# Shaping a minibinder against an RNase H domain protein

One isoleucine on a target helix offered the starting binder both a nonpolar side chain to lean on and a backbone to hydrogen-bond with. The target was an RNase H type-1 domain-containing protein from the Bacillus cereus group, and the binder a three-helix miniprotein of 63 residues.

Target: MFRYSIREIMIRKIKNMYICHCDASYNESEKTGSMGLVVFDRDNQVCLKQSKKLGQNIVTSLHAELLALNESLLVLKSMNMKDVLVNIDQRGIVNKINESKYLKSKHKEVYKPIMDEITYNLQSLEAELAWVHRNKNKIADKLSR

Starting binder: VSDERIAELLLELFRRYPHQARRVVEKIERGREINLDDFDFSGPEDQPAERIVRRIAREVRAQ

Predicted starting complex, target first:
């Protein structure tokens, strides 16, 4: 019976996870937003690109970013995608979600239920959420516009 | 210990620089030298990636 070292386990994880980038754009005057989503498969090939409108009554850019992240997770779930690294360029969201905390804001009533749903959907997907620099998120940013 | 350190560095690299992490993993699996010249670290946002890859290369070599 062969046993894999922790290094070999990590190598297999890195090779086999999907890599998802998502981003949002927000139109403050119209209170609307859009999301961009791109997914890379095990062979570093784009297997999904999507642009989608997020609806109305969006009150902040951070609200749009949360909606975009959650909608991206719902798209991944609809495809039965598992073992996904999800990258966004908003460090505050990543830190609070990964620490099981909430964003401090006068808009916390709006943010909290979306953050709870994001946490649930990340668990369902067995996904990791991590921050990337905005210069590493340009494809998703373009798709969100 | 060395395996655990390499795994930690690989995960750190993967979270922020997933595409570069896959290139590092390919080199390790194929027994190739991890040569920093094969990566593009020219942007200021890439400095942490260069540091992590350099450390991985050292740990792999020490095995």
């Amino acid at each position: 019976m062969f046993r894999y070292s922790i290094r070999e386990i990590m190598i297999r994880k890195i090779k086999n996870m999907y890599i998802c980038h998502c981003d949002a754009s927000y139109n403050e005057s119209e209170k609307t937003g859009s999301m961009g989503l791109v997914v890379f498969d095990r062979d570093n090939q784009v297997c999904l690109k999507q642009s989608k409108k997020l609806g109305q009554n969006i009150v902040t850019s951070l609200h749009a970013e949360l909606l975009a992240l959650n909608e991206s997770l719902l798209v991944l779930k609809s495809m039965n995608m598992k073992d996904v690294l999800v990258n966004i360029d908003q460090r505050g969201i990543v830190n609070k979600i990964n620490e099981s905390k909430y964003l401090k804001s006068k808009h916390k009533e709006v943010y909290k239920p979306i953050m709870d749903e994001i946490t649930y959907n990340l668990q369902s997907l067995e996904a990791e959420l991590a921050w990337v620099h905005r210069n590493k998120n340009k494809i998703a940013d373009k798709l969100s516009r | 210990v060395s395996d655990e350190r390499i795994a930690e560095l690989l995960l750190e690299l993967f979270r922020r620089y997933p595409h570069q992490a896959r290139r590092v993993v390919e080199k390790i699996e194929r027994g190739r030298e991890i040569n920093l010249d094969d990566f593009d670290f020219s942007g200021p946002e890439d400095q942490p990636a260069e540091r992590i890859v350099r450390r991985i290369a050292r740990e792999v070599r020490a095995q």

That isoleucine was target I14. Each step made replacements in the baseline, the best binder so far. All structures and binding effects described here came from computation, and none from measurement.

## Step 1

F14->W, E29->Q and E45->T altered every binder helix. F14 had rested on target I14, M17, I19 and L85, E29 had salt-bridged target K15, and E45 had touched target H133 and N135.

The combination was predicted to be harmful. The new residues hydrogen-bonded to target E128, K15 and N135, respectively, but the salt bridge disappeared, as did binder R15's links to target N87 and E128. Those losses may have outweighed the gains.

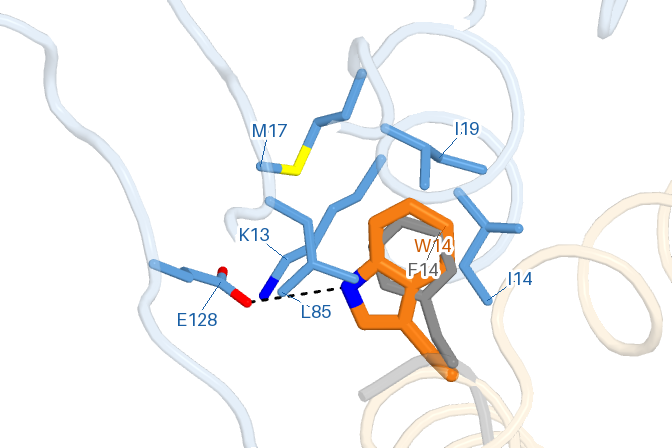
F14->W near target I14, M17 and E128, with the old side chain gray, the new one orange and target residues blue. Here and below, any dashes link polar atoms that lie close in one sampled model; a bond that most other predictions lack is treated as absent in the text.

## Step 2

L10->F in helix 1 came with I28->V in helix 2. L10 had grazed target M10, I11 and I14, and I28 only target I11.

The prediction was a harmful change. F10 settled against target R7, I11 and I14 while V28 stayed peripheral, so the contacts did not explain the decline.

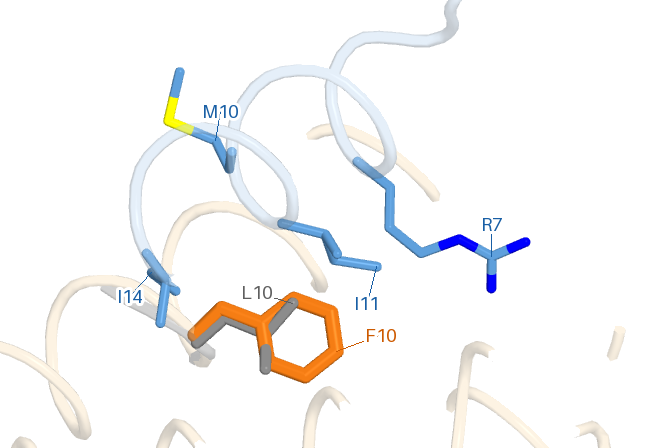
L10->F beside target R7, M10, I11 and I14.

## Step 3

Next came R16->G, E29->A and L36->E. Loop residue R16 had touched target W131, near the like charge of target R91. E29 had paired with target K15, and loop residue L36 had no stable partner.

These were predicted to be harmless, with no real gain, and were not kept. G16 only brushed target W131 and V132, and neither A29 nor E36 engaged. Relief of repulsion may have offset the lost salt bridge.

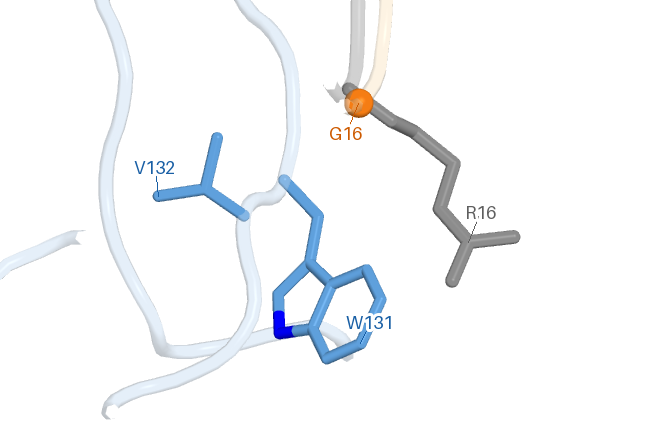
R16->G next to target W131 and V132.

## Step 4

F14->L and V25->F changed residues that shared target I14. V25, in helix 2, had also touched target I11 and K15.

This pair was predicted to be very harmful. No reliable bound arrangement emerged, although crowding by the larger ring at binder position 25 was a plausible cause.

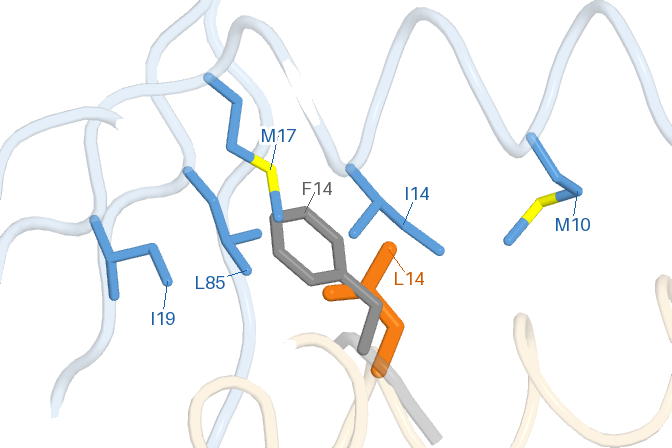
F14->L among target I14, M17, I19 and L85.

## Step 5

L11->R, in helix 1, accompanied R16->G. L11 had lain against target M10, and R16 against target W131.

Together they were predicted to be helpful, and both entered the baseline. R11 still touched target M10, now joined by binder L10. G16 removed a positive charge near target R91, possibly easing repulsion, but neither replacement was tested alone.

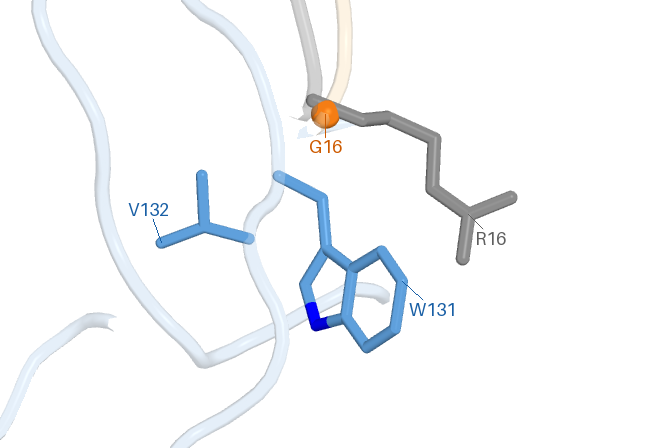
R16->G with target W131 and V132.

## Step 6

Helix 2 received H19->R and A21->I. H19 had contacted target I19 and F40 and hydrogen-bonded to target H21, while A21 had skimmed target I14.

The predicted effect was severely harmful. R19 reached target N44 but lost the bond to target H21, and I21 pressed on target I14. A charge beside nonpolar residues, or extra bulk at binder position 21, may have been costly.

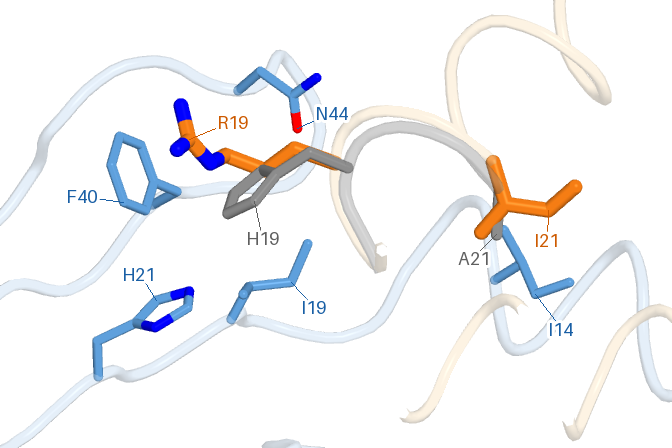
H19->R and A21->I near target I14, I19, H21 and F40.

## Step 7

D3->F and R22->Q each removed a charge. D3, in helix 1, had salt-bridged target R7. R22, in helix 2, had hydrogen-bonded to target N44 and to the backbone of target I14, K15, M17 and D41.

The result was predicted to be very harmful, and the binder could not be placed with confidence. Glutamine is shorter than arginine and has fewer hydrogen-bond donors, so it probably could not sustain that network. Phenylalanine also offered target R7 no countercharge.

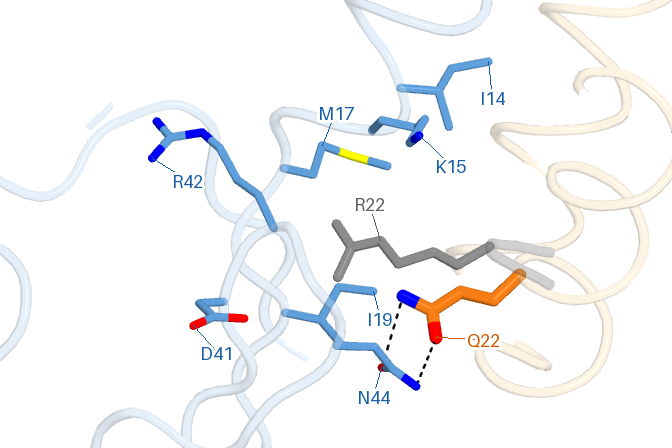
R22->Q amid target I14, K15, M17, D41 and N44.

## Step 8

D3->S and D46->E altered the salt-bridge partners of target R7 and K136, in binder helices 1 and 3.

Computation rated them strongly harmful. With no dependable model of the complex, the cause remained open, though both charge pairs may have been disturbed.

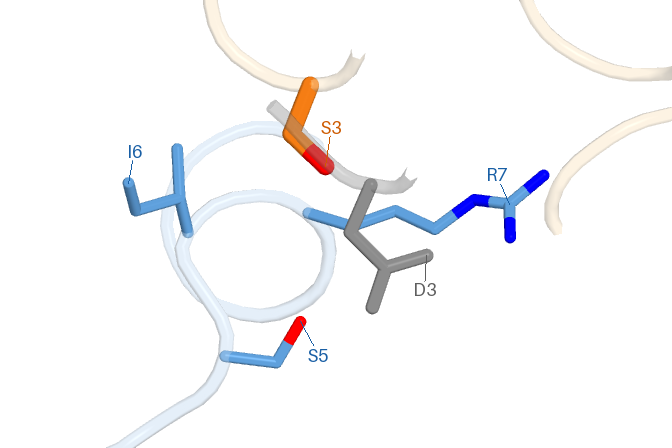
D3->S beside target S5, I6 and R7.

## Step 9

R22->Q returned with E26->M, also in helix 2. R22 had held the target backbone, whereas E26 had no lasting contact.

The pair was predicted to be harmful. Q22 still touched target I19 but hydrogen-bonded only to the backbone of target I14. Since M26 stayed unengaged, the reduced network was the likelier cause.

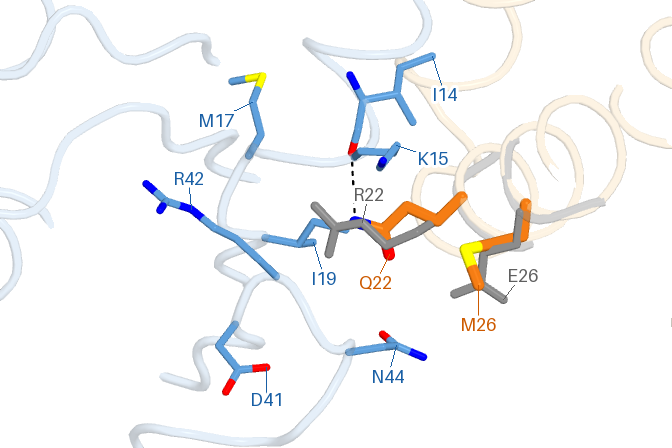
R22->Q and E26->M with target I14, I19, D41 and N44.

## Step 10

Here R22->Q was joined by A7->L in helix 1. A7 had sat against target I6, and R22 had supplied its backbone hydrogen bonds.

This was predicted to be highly harmful, and it yielded no trustworthy placement. The milder decline in step 9 suggested that leucine's bulk added a penalty.

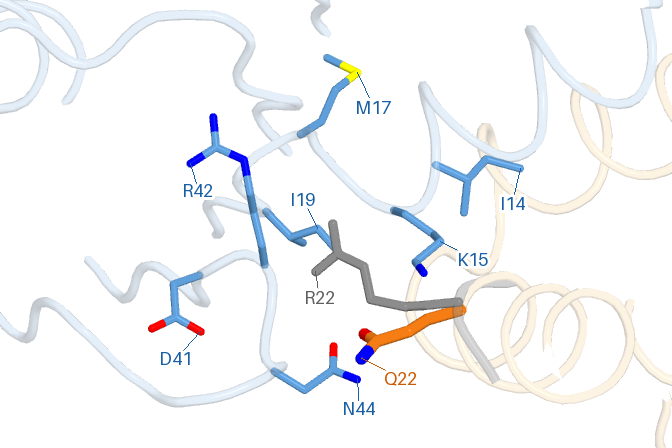
R22->Q, overlaid on the baseline's pose, near target I14, M17 and D41.

## Step 11

R22->F was paired with Q63->E. R22 had bonded to the target backbone, and the terminal Q63 to target R7.

The predicted effect was harmless but no better, so the baseline stood. F22 gave up the hydrogen bonds and lay against target R42, D43 and N44, while E63 salt-bridged target R7. Binder D3 also gained bonds to the backbone of target I6 and R7. Together these contacts may have compensated.

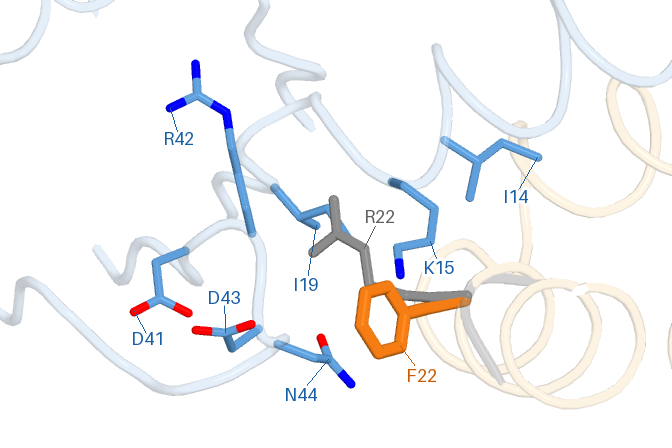
R22->F beside target R42, D43 and N44.

## Step 12

D3->V and E4->I made the start of helix 1 less polar. D3 had paired with target R7, and E4 had touched target I6.

They were predicted to be very harmful. The bound position became uncertain, perhaps because this end of the helix no longer offered target R7 an acid.

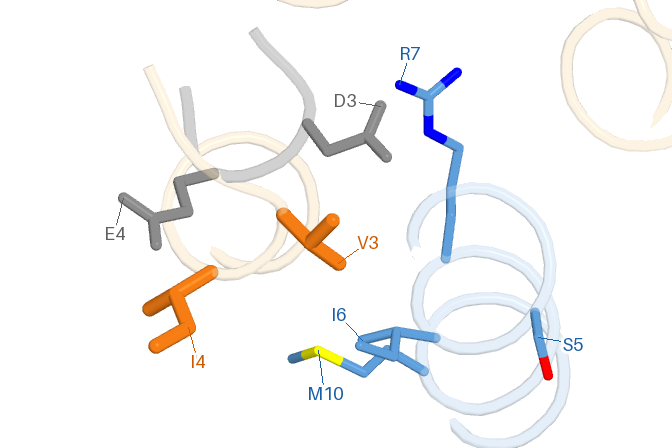
D3->V and E4->I near target I6, R7 and M10.

## Step 13

R22->E reversed the charge facing the target backbone, and V25->I enlarged a residue touching target I11, I14 and K15.

A severely harmful effect was predicted, with no convincing complex. Glutamate cannot donate hydrogen bonds to backbone carbonyls and might repel target D41, though isoleucine could also have contributed.

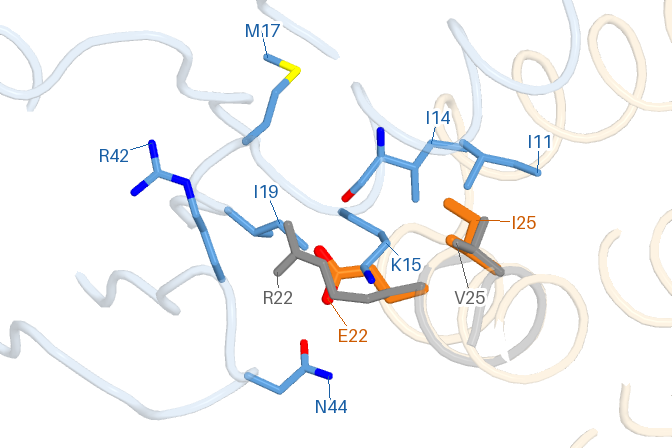
R22->E and V25->I, overlaid on the baseline's pose, near target I11, I14, K15 and N44.

## Step 14

L10->E, R22->A and E45->P spanned the interface. L10 had touched target M10 and I14, R22 the target backbone, and E45 target H133 and N135.

The set was predicted to be very harmful. No reliable structure separated the possible causes: a charge on a nonpolar patch, lost hydrogen bonds, or proline in a helix.

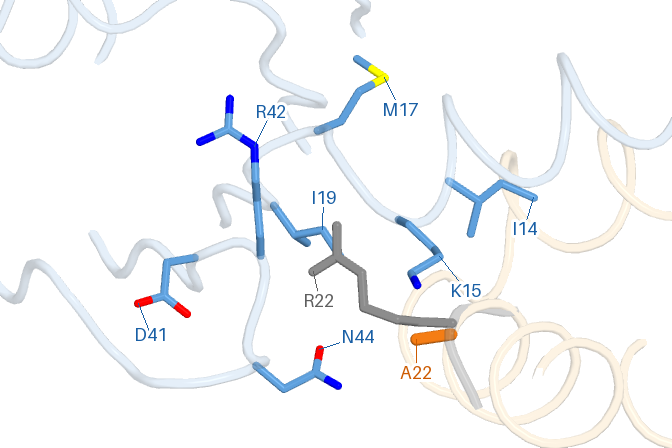
R22->A, overlaid on the baseline's pose, near target I14, M17 and D41.

## Step 15

F14->L reappeared, with Q63->H. F14 had contacted target I14, M17 and L85, and Q63 had hydrogen-bonded to target R7.

These were predicted to be harmless, about level with the baseline, which stayed. L14 kept the same partners, while H63 scarcely reached target R7. An aromatic ring thus seemed unnecessary at binder position 14, pointing to V25->F as the likelier problem in step 4.

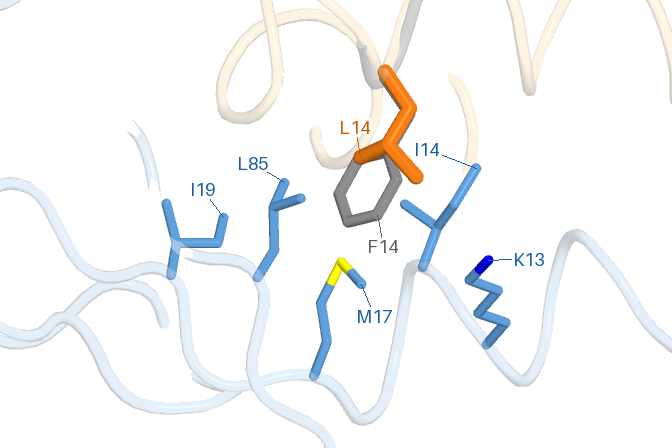
F14->L against target I14, M17 and L85.

## Step 16

Helix 1 received A7->L and L10->H. A7 had touched target I6, and L10 target M10 and I14.

The prediction was strongly harmful. L7 shifted to target M10, and H10 retained only target I14. Binder E4 and R11 lost target I6 and M10, respectively, suggesting that added bulk or polarity had unsettled the helix's fit.

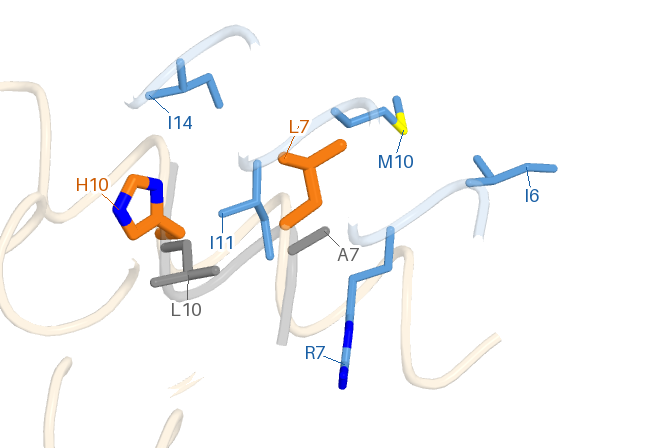
A7->L and L10->H near target I6, M10 and I14.

## Step 17

V1->M, H19->F and E26->D came together. Of the old residues, only H19 had steady partners, namely target I19, H21 and F40.

The set was predicted to be helpful and was carried forward whole. F19 lay against target I19, F40 and N44 without the bond to target H21, while M1 and D26 remained unengaged. A nonpolar ring plausibly suited this patch better than histidine or arginine, although its effect was not isolated.

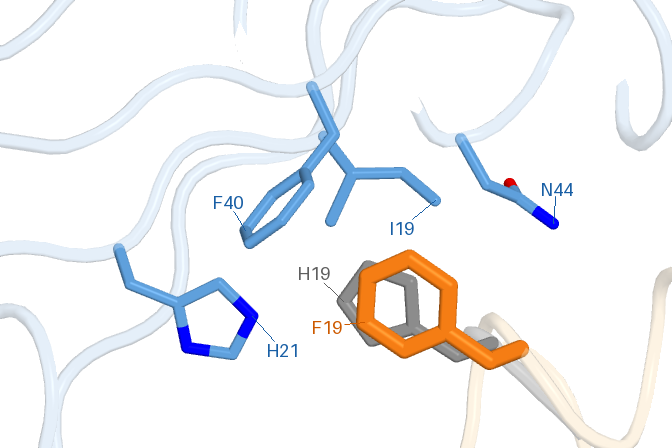
H19->F among target I19, H21, F40 and N44.

## Step 18

F14->M and R15->M changed the end of helix 1 and the following loop. F14 had rested on target I14, M17 and L85, and R15 on target A130.

Predicted to be helpful, the pair joined the baseline. M14 kept target I14 and M17 and traded target L85 for M10 and K13, while M15 stayed on target A130. Flexible methionine may have followed the target helix more closely, or shedding a positive charge may have helped.

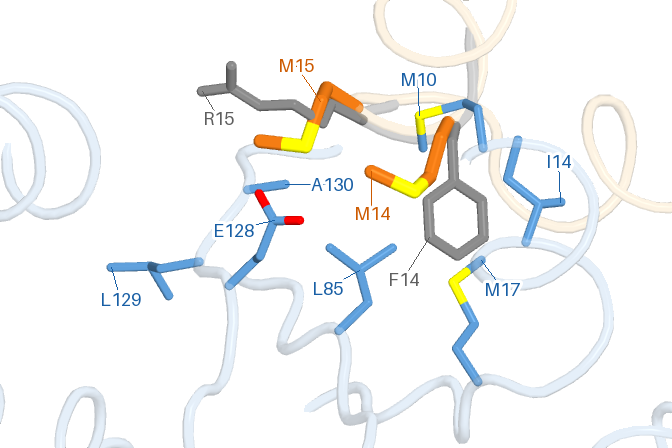
F14->M and R15->M with target M10, I14, M17 and A130.

## Step 19

D3->G and E4->D revisited the start of helix 1, where D3 had salt-bridged target R7 and E4 had touched target I6.

The change was predicted to be harmless, without advantage, and was not adopted. G3 lost contact, but D4 took over the salt bridge. That handover may explain why losing D3 was tolerated here, unlike in steps 7, 8 and 12.

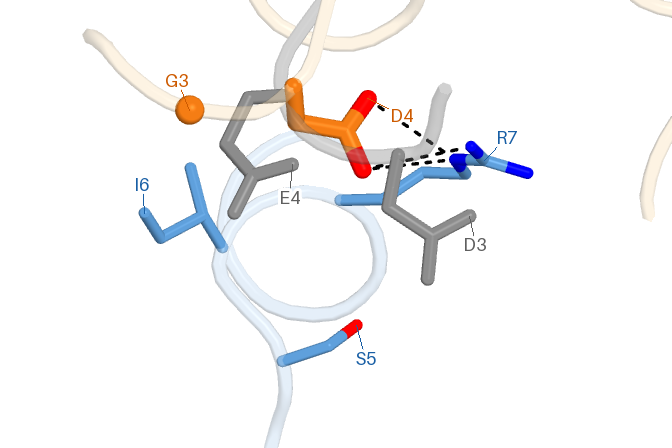
D3->G and E4->D beside target S5, I6 and R7.

## What the target wants from a binder

The best design arose in step 18 and was predicted to bind far better than the start. It carried V1->M, L11->R, F14->M, R15->M, R16->G, H19->F and E26->D.

Final binder: MSDERIAELLRELMMGYPFQARRVVDKIERGREINLDDFDFSGPEDQPAERIVRRIAREVRAQ

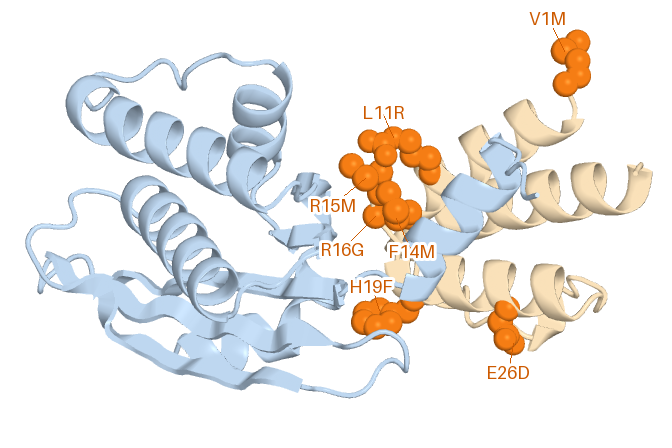
The final complex, with the target pale blue, the binder pale orange and side chains differing from the start as orange spheres.

The predictions favored a nonpolar centre, with binder L10, M14 and V25 along the target helix around I14, binder F19 against target I19 and F40, and binder M15 on target A130. They also favored arginine at binder position 22 to bond with the target backbone. Only phenylalanine, accompanied by Q63->E, matched it.

At the edges, the favored designs kept an acid at binder position 3 or 4 for target R7, along with binder E29 and D46 for target K15 and K136. They also lacked a positive charge at binder position 16.

The predictions disfavored variants with larger side chains at binder positions 7, 21 or 25, polar or aromatic ones at 10, arginine at 19, or glutamine, glutamate or alanine at 22. Because replacements always came in groups, these preferences at single positions remained inferences.